# Side-chain swaps in a nanobody against serine acetyltransferase

Target, a gammaproteobacterial serine acetyltransferase: MWELIFSDVYRWEGNKRITSLFKCFLKYKGFRFAIFLRFASSTANVPVINIISKLLYALAKIIYTTDINFRCSMGPGFRIHHVFCTTWGPGVKIGANFTALHNVTIAGVNDKYPQIGDNVYIGTGSCILGDVKIGNNVTVGAHTLVNKDVPDNAVVVGSPFRIISYKGSSNMIKNPLPL

Starting nanobody: QVQLVESGGGSVQAGGSLRLSCAASGNSLDFGVMGWFRQAPGKEREGVAALKTYTDDTYYADSVKGRFTVSLDNAKNTVYLQMNSLKPEDTALYYCAAAGVLRPSYRKFLENPDYWGQGTQVTVSA

Backbone model:
Amino acid sequence: MWELIFSDVYRWEGNKRITSLFKCFLKYKGFRFAIFLRFASSTANVPVINIISKLLYALAKIIYTTDINFRCSMGPGFRIHHVFCTTWGPGVKIGANFTALHNVTIAGVNDKYPQIGDNVYIGTGSCILGDVKIGNNVTVGAHTLVNKDVPDNAVVVGSPFRIISYKGSSNMIKNPLPL
Amino acid sequence: QVQLVESGGGSVQAGGSLRLSCAASGNSLDFGVMGWFRQAPGKEREGVAALKTYTDDTYYADSVKGRFTVSLDNAKNTVYLQMNSLKPEDTALYYCAAAGVLRPSYRKFLENPDYWGQGTQVTVSA
Repeated sequence: MWELIFSDVYRWEGNKRITSLFKCFLKYKGFRFAIFLRFASSTANVPVINIISKLLYALAKIIYTTDINFRCSMGPGFRIHHVFCTTWGPGVKIGANFTALHNVTIAGVNDKYPQIGDNVYIGTGSCILGDVKIGNNVTVGAHTLVNKDVPDNAVVVGSPFRIISYKGSSNMIKNPLPL
Repeated sequence: QVQLVESGGGSVQAGGSLRLSCAASGNSLDFGVMGWFRQAPGKEREGVAALKTYTDDTYYADSVKGRFTVSLDNAKNTVYLQMNSLKPEDTALYYCAAAGVLRPSYRKFLENPDYWGQGTQVTVSA
């Protein structure tokens, strides 16, 4: 758990110092939410502790008005901006250095959930739906519908999406963990 | 400390199948990549198969694609290697390996994983 939390600090501050941990906690509500998410996820199968962590997470979902299922798999270096009005389903799996804005839906269809690679950026108001794979180094523009597979390095926009370039996500991912 | 323990090795005729298991135990089991290496007599150790623990992504060496399948049981912290259509050239000492969650790259895993098992022998007779 602590390695994951400090991996998230790195995404905000560019380092893993303990002083940066306290700064992130005071400054960034997306980081605070990620702590609750990672605590619920890491303790989901630890008796007694899982009751406490689930209650805290239920409260966090109310406070931040956000419904990310803690059984969603989240890789290291998670960064979410403006954590608000966001819903991600339990079968969603997400790689390293994920960056998302607010109002993002990532949901399954017929119990099949999106799978998302490393270094992916999701713009505000986008929907990722069903049995789709988003590759590595992908940028999803604002208000984009993703309902089919997205290849590595693609920049996609629109509803339904179209590929507008293969320039990747490096200009959108701040302080990426070295992979 | 972290300990990786392989099991399931043995002898089999060409065309046969084996399933290897690798159980992880220890205080901090936050892995980013888990997988398998092998070393045949007189050869250098090579990566065989790996997976990222937080997605469904997998890696296979070209020599085993379509024949071997790597899988993970997160609840048991156990990685498996299903080896089908075995050939005599698959004879080797097979090692389980893992990299910490902050190193979620196949490239870095294949160069220098953080943890190694002791190995289990697989022998394929003609």

The site combined a helical stretch of the target (Glu3, Leu4, Ser7) with loops around Pro76, Lys93 and Asp118 and the terminal Leu179. The nanobody met it with CDR1 (Asp30), CDR2 (Lys52 through Asp56) and CDR3 (Val101 through Lys108). Numbering is sequential along each chain, not by an antibody scheme.

All structures and outcomes came from computational prediction, not from an assay.

## Leu102 to Tyr, Pro104 to Trp, Ser105 to Tyr, Arg107 to Thr

Leu102 lay against target Glu3 and Ser7, and Pro104 against target Pro76, Ala96 and Leu179. Binder Ser105 and, faintly, Arg107 also met Leu179. These swaps were a large predicted loss for binding. No reliable pose emerged, perhaps because the aromatics overcrowded the site.

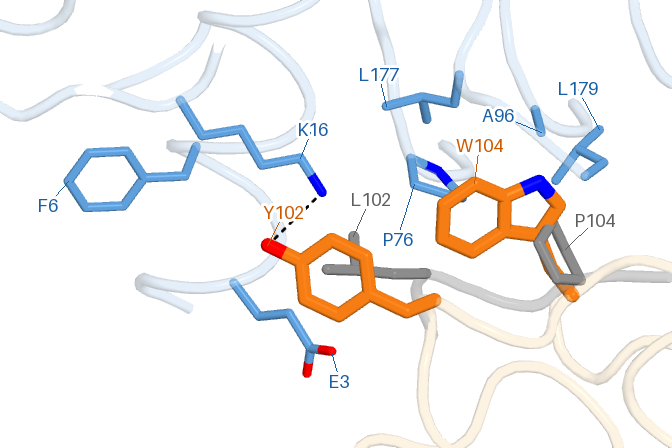
Pro104 to Trp and Leu102 to Tyr near target Glu3, Pro76 and Leu179, with old side chains gray, new ones orange and target residues blue. Throughout, dashed lines are the polar contacts of just the one model drawn; only those that persist from model to model count as bonds in the text.

## Thr55 to Ser

Thr55 only grazed target Lys93, Ile94, Gly95 and Ile116. Given serine, the model expected greatly diminished binding and could not place the nanobody confidently. Such faint contacts did not explain the loss.

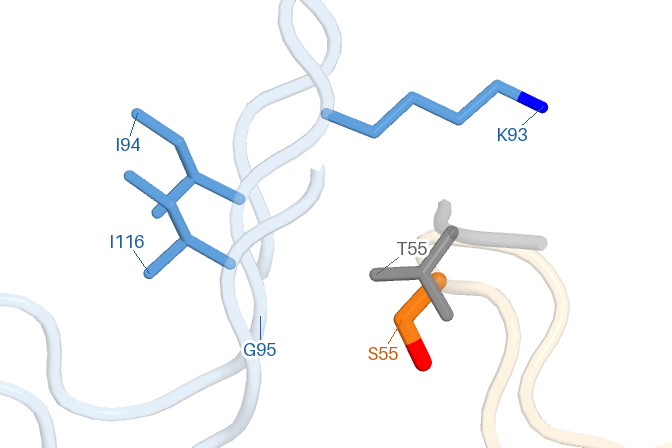
Thr55 to Ser near target Lys93 and Ile94.

## Arg107 to Gly, Lys108 to Ser

Arg107 brushed target Leu179, and Lys108 rested on it. Predicted binding after these swaps remained comparable. Neither new residue kept a steady contact, suggesting that the long side chains had contributed little. The starting design remained the current lead.

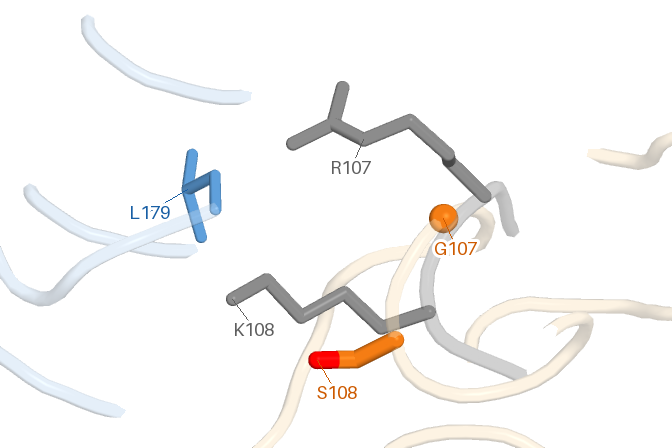
Lys108 to Ser and Arg107 to Gly near target Leu179.

## Tyr54 to Ser

Tyr54 covered target Gly75, Pro76 and Gly95 and made a backbone hydrogen bond to Ser73. The serine variant was predicted to underperform the current lead badly. It found no dependable pose, probably because serine could not cover the flat surface that glycine and proline offer a ring.

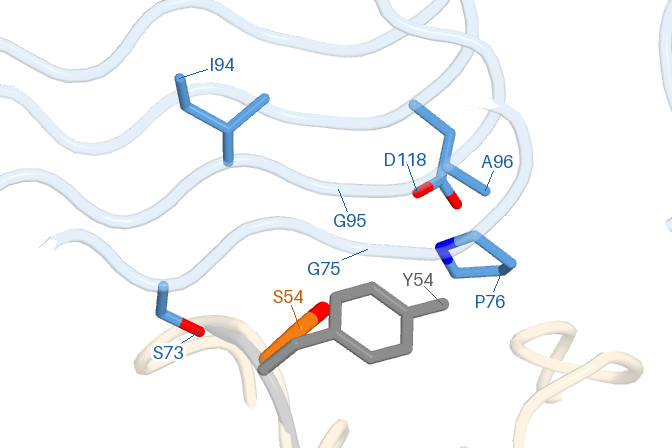
Tyr54 to Ser near target Gly75, Pro76 and Gly95.

## Thr55 to Phe, Pro104 to Val

Thr55 skimmed the target loop around Ile94, while Pro104 touched target Pro76, Ala96 and Leu179. Against the current lead, this variant's modelled hold was far looser. Its placement was uncertain, and either swap could have been responsible.

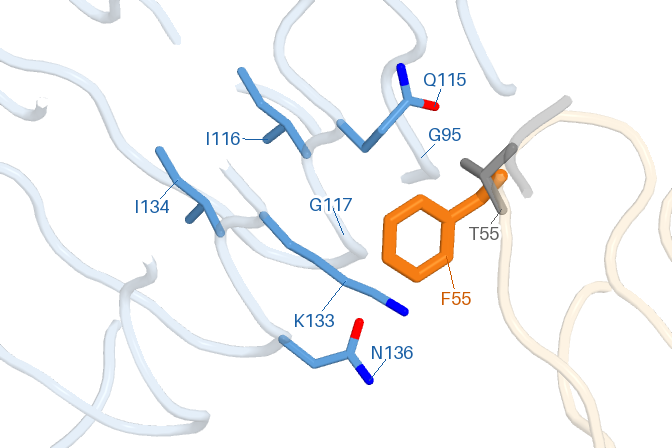
Thr55 to Phe near target Gly95, Gln115 and Ile116.

## Tyr54 to Phe

Tyr54 sat over target Gly75, Pro76 and Gly95. Removing its hydroxyl was a predicted gain for binding, and this variant became the current lead.

Phe54 packed against target Leu4, Met74, Gly75 and Pro76 and kept the backbone bond to Ser73. The less polar ring probably suited this nonpolar patch. Elsewhere, binder Asp57 gained a salt bridge to target Lys133 and binder Lys108 a hydrogen bond to the Leu179 backbone, although CDR3 lost some packing.

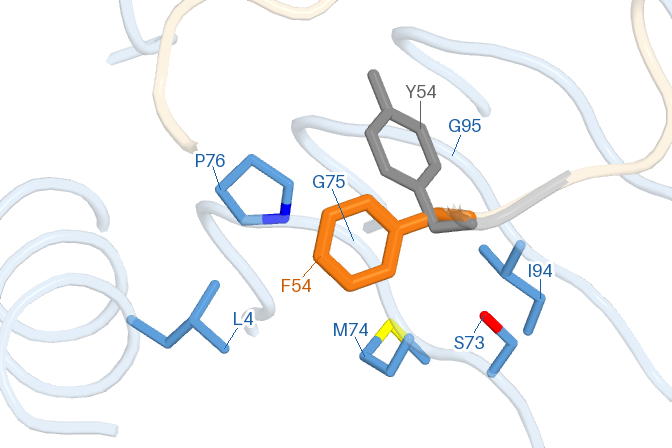
Tyr54 to Phe near target Leu4, Met74 and Pro76.

## Phe54 to Val, Asp56 to Asn

Phe54 covered the patch around target Pro76, and Asp56 formed a salt bridge with target Lys93. Given these swaps, expected binding was sharply diminished. No trustworthy pose remained, plausibly because the ring and the charge went together.

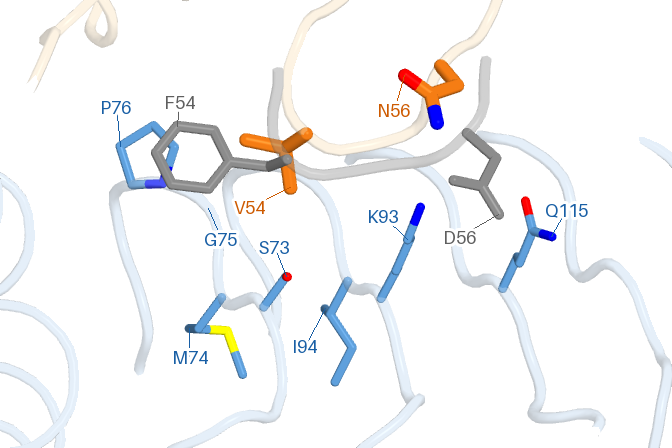
Phe54 to Val and Asp56 to Asn near target Pro76 and Lys93.

## Leu102 to Thr, Ser105 to Phe

In the current lead, Leu102 only brushed target Glu3, Ser7 and nearby residues, while Ser105 touched target Leu179. Predicted binding improved, and both swaps were carried forward.

Thr102 settled against Glu3 and Ser7, and Phe105 spanned target Ala96 and Leu179, though Leu179 lost its packing with binder Pro104 and its hydrogen bond with Lys108. A small polar residue may have suited the polar helix face, and a ring the nonpolar pair, but neither was tested alone.

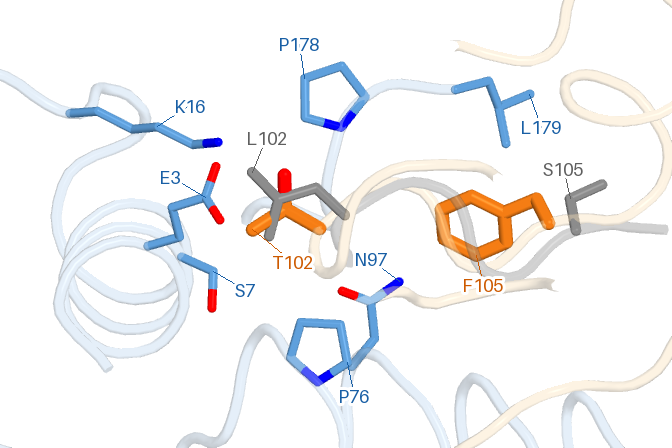
Leu102 to Thr and Ser105 to Phe near target Glu3, Ser7 and Leu179.

## Val101 to Pro

Val101 leaned on target Glu3 and Leu4. The proline variant underperformed the current lead in prediction. Pro101 kept Glu3 but lost Leu4, a loss that may have outweighed a new contact between binder Phe105 and target Asp118.

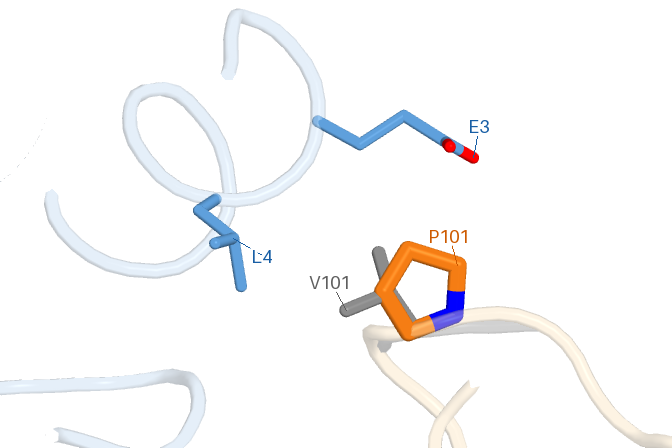
Val101 to Pro near target Glu3 and Leu4.

## Asp30 to Leu, Thr55 to Ile, Phe105 to Val, Lys108 to Ile

Asp30 grazed target Met1, and Thr55 now packed against target Lys93, Ile94 and Gln115. Phe105 met target Ala96 and shared Leu179 with binder Lys108. The variant's computed hold was much looser. Without a credible pose, the loss could not be traced to any one swap.

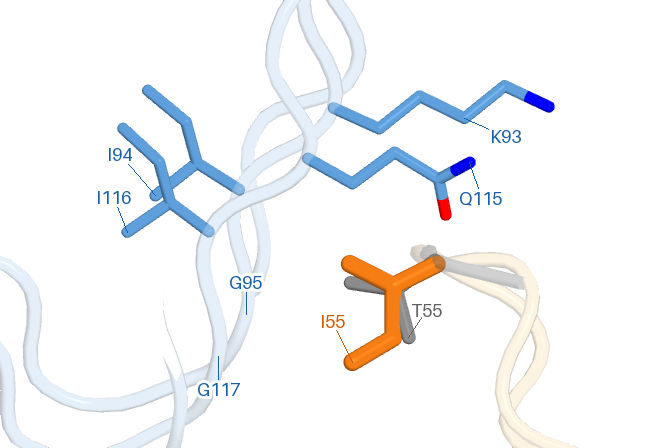
Thr55 to Ile near target Lys93, Ile94 and Gln115.

## Thr55 to Phe, Phe105 to Gln

Thr55 adjoined target Lys93, Ile94 and Gln115, and Phe105 covered target Ala96 and Leu179. The pair was a heavy predicted loss for binding, with no settled pose. Crowding at position 55 or lost nonpolar packing at 105 could have contributed.

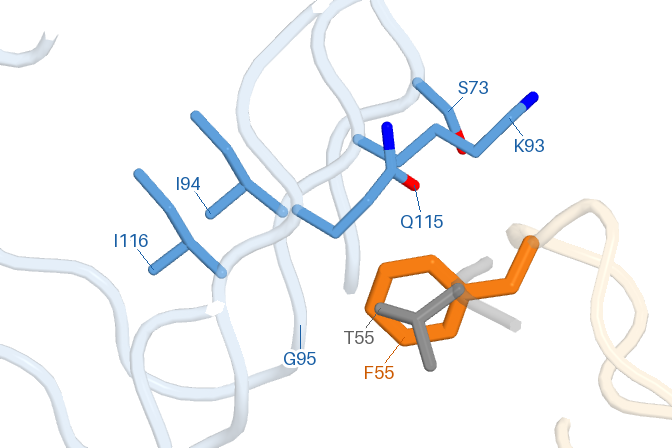
Thr55 to Phe near target Lys93, Ile94 and Gln115.

## Asp56 to Gly, Val101 to Pro, Thr102 to Leu, Phe105 to Ser

Asp56 bonded with target Lys93 and Gln115, Val101 and Thr102 lined the target helix, and Phe105 covered target Ala96 and Leu179. Modelled binding deteriorated.

Gly56 and Ser105 scarcely reached the target, Leu102 shifted to target Pro76, and Pro101 retained the Glu3 and Leu4 contacts. The missing salt bridge to Lys93 was one likely cost.

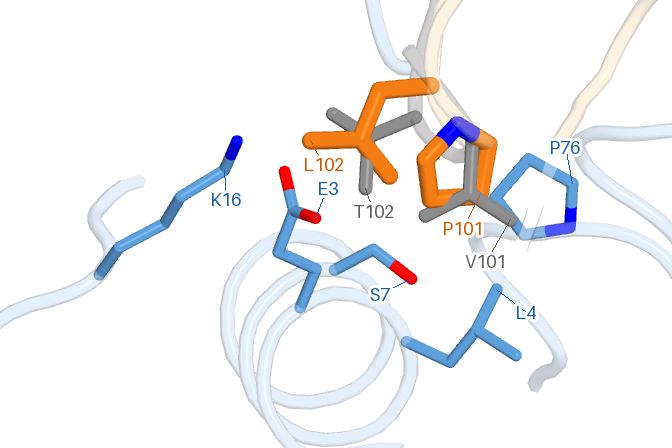
Thr102 to Leu and Val101 to Pro near target Glu3, Leu4 and Pro76.

## Phe54 to Tyr, Phe105 to Asp

Phe54 lay on target Leu4 and Met74 through Pro76, and Phe105 on target Ala96 and Leu179. This variant was predicted to fall far short of the current lead.

Tyr54 lost Leu4, and Asp105 lost Ala96. Tyrosine had already trailed phenylalanine at 54, and a charge against nonpolar Leu179 probably added a penalty.

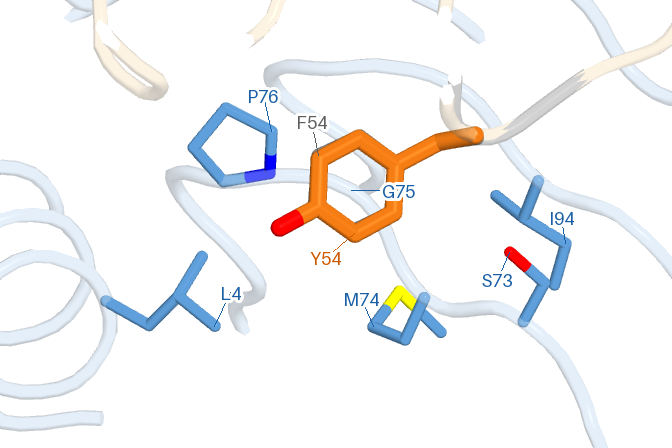
Phe54 to Tyr near target Leu4, Met74 and Pro76.

## Asp30 to Glu, Val101 to Pro, Pro104 to Tyr, Phe105 to Ser

Asp30 just reached target Met1, and Val101 touched target Glu3 and Leu4. Pro104 met target Pro76 and Ala96, and Phe105 met Ala96 and Leu179. The variant's predicted hold was firmer, making it the current lead.

Tyr104 spread across target Pro76, Gly95, Ala96 and Asp118. The longer Glu30 hydrogen-bonded to the Met1 backbone, as binder Lys108 did to that of target Pro178. Pro101 kept Glu3 and Leu4, and Ser105 kept Leu179. Tyrosine's coverage and glutamate's reach were plausible contributors, though neither was isolated; Pro101 alone had been unfavorable.

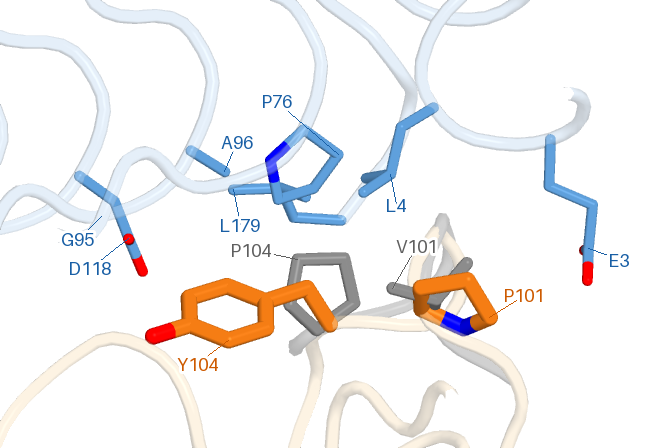
Pro104 to Tyr and Val101 to Pro near target Leu4, Pro76 and Asp118.

## Glu30 to Lys, Thr55 to Ser, Tyr104 to Phe, Lys108 to Trp

Glu30 and Lys108 bonded to the target backbone at Met1 and Pro178, respectively. Thr55 touched target Lys93 and Ile94, and Tyr104 stretched from target Pro76 to Asp118. Given these swaps, the model expected severely diminished binding.

Lys30 lost the Met1 bond, Ser55 made no steady contact, and Phe104 traded Gly95 and Asp118 for target Leu177 and Leu179. Trp108 packed against Leu179 and bonded to its backbone, while binder Phe54 slipped off Leu4 and Met74. Ser55, damaging alone earlier, probably shared the blame.

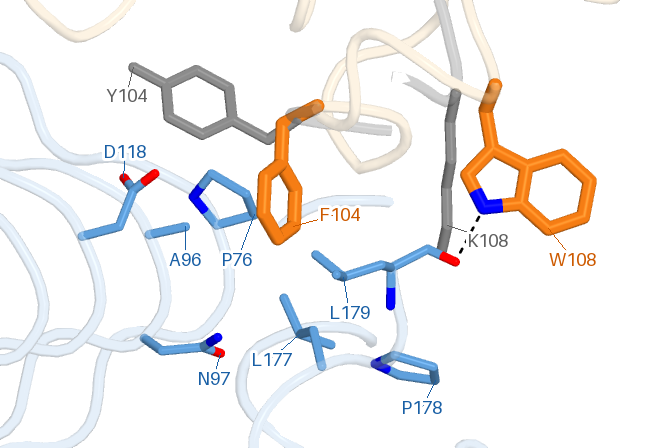
Tyr104 to Phe and Lys108 to Trp near target Pro76, Asp118 and Leu179.

## What the predictions favored

The best design carried Asp30 to Glu, Tyr54 to Phe, Val101 to Pro, Leu102 to Thr and Pro104 to Tyr, and was predicted to bind far better than the start.

Final nanobody: QVQLVESGGGSVQAGGSLRLSCAASGNSLEFGVMGWFRQAPGKEREGVAALKTFTDDTYYADSVKGRFTVSLDNAKNTVYLQMNSLKPEDTALYYCAAAGPTRYSYRKFLENPDYWGQGTQVTVSA

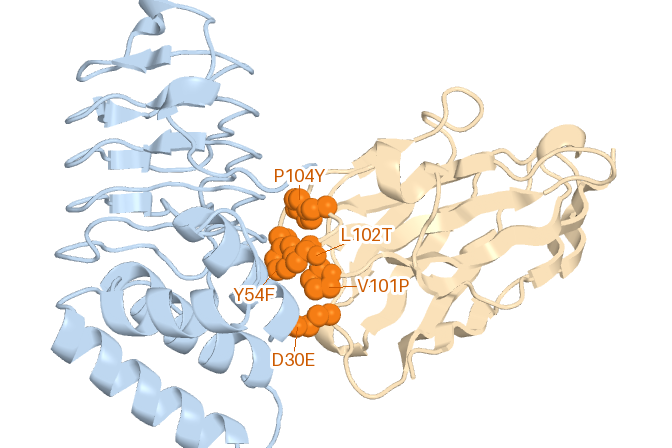
The final complex, with the target pale blue, the binder pale orange and side chains changed from the start as orange spheres.

In CDR2, the predictions favored a nonpolar ring at 54 over target Leu4 and Met74 through Pro76, with threonine at 55. Complementary charges flanked them: Lys52 against target Asp118, and Asp56 against target Lys93.

Combined swaps gave less direct support for glutamate at 30 reaching target Met1, a small polar residue at 102 beside target Glu3, and tyrosine at 104 spanning target Pro76 and Asp118. Position 105 accepted serine or phenylalanine depending on its neighbors, and the long side chains at 107 and 108 seemed dispensable in the starting design.

The predictions argued against shrinking residue 54, replacing Thr55 or introducing Pro101 alone. Variants that removed the charge at 56, put an acid at 105 or added several aromatics to CDR3 at once also fared poorly.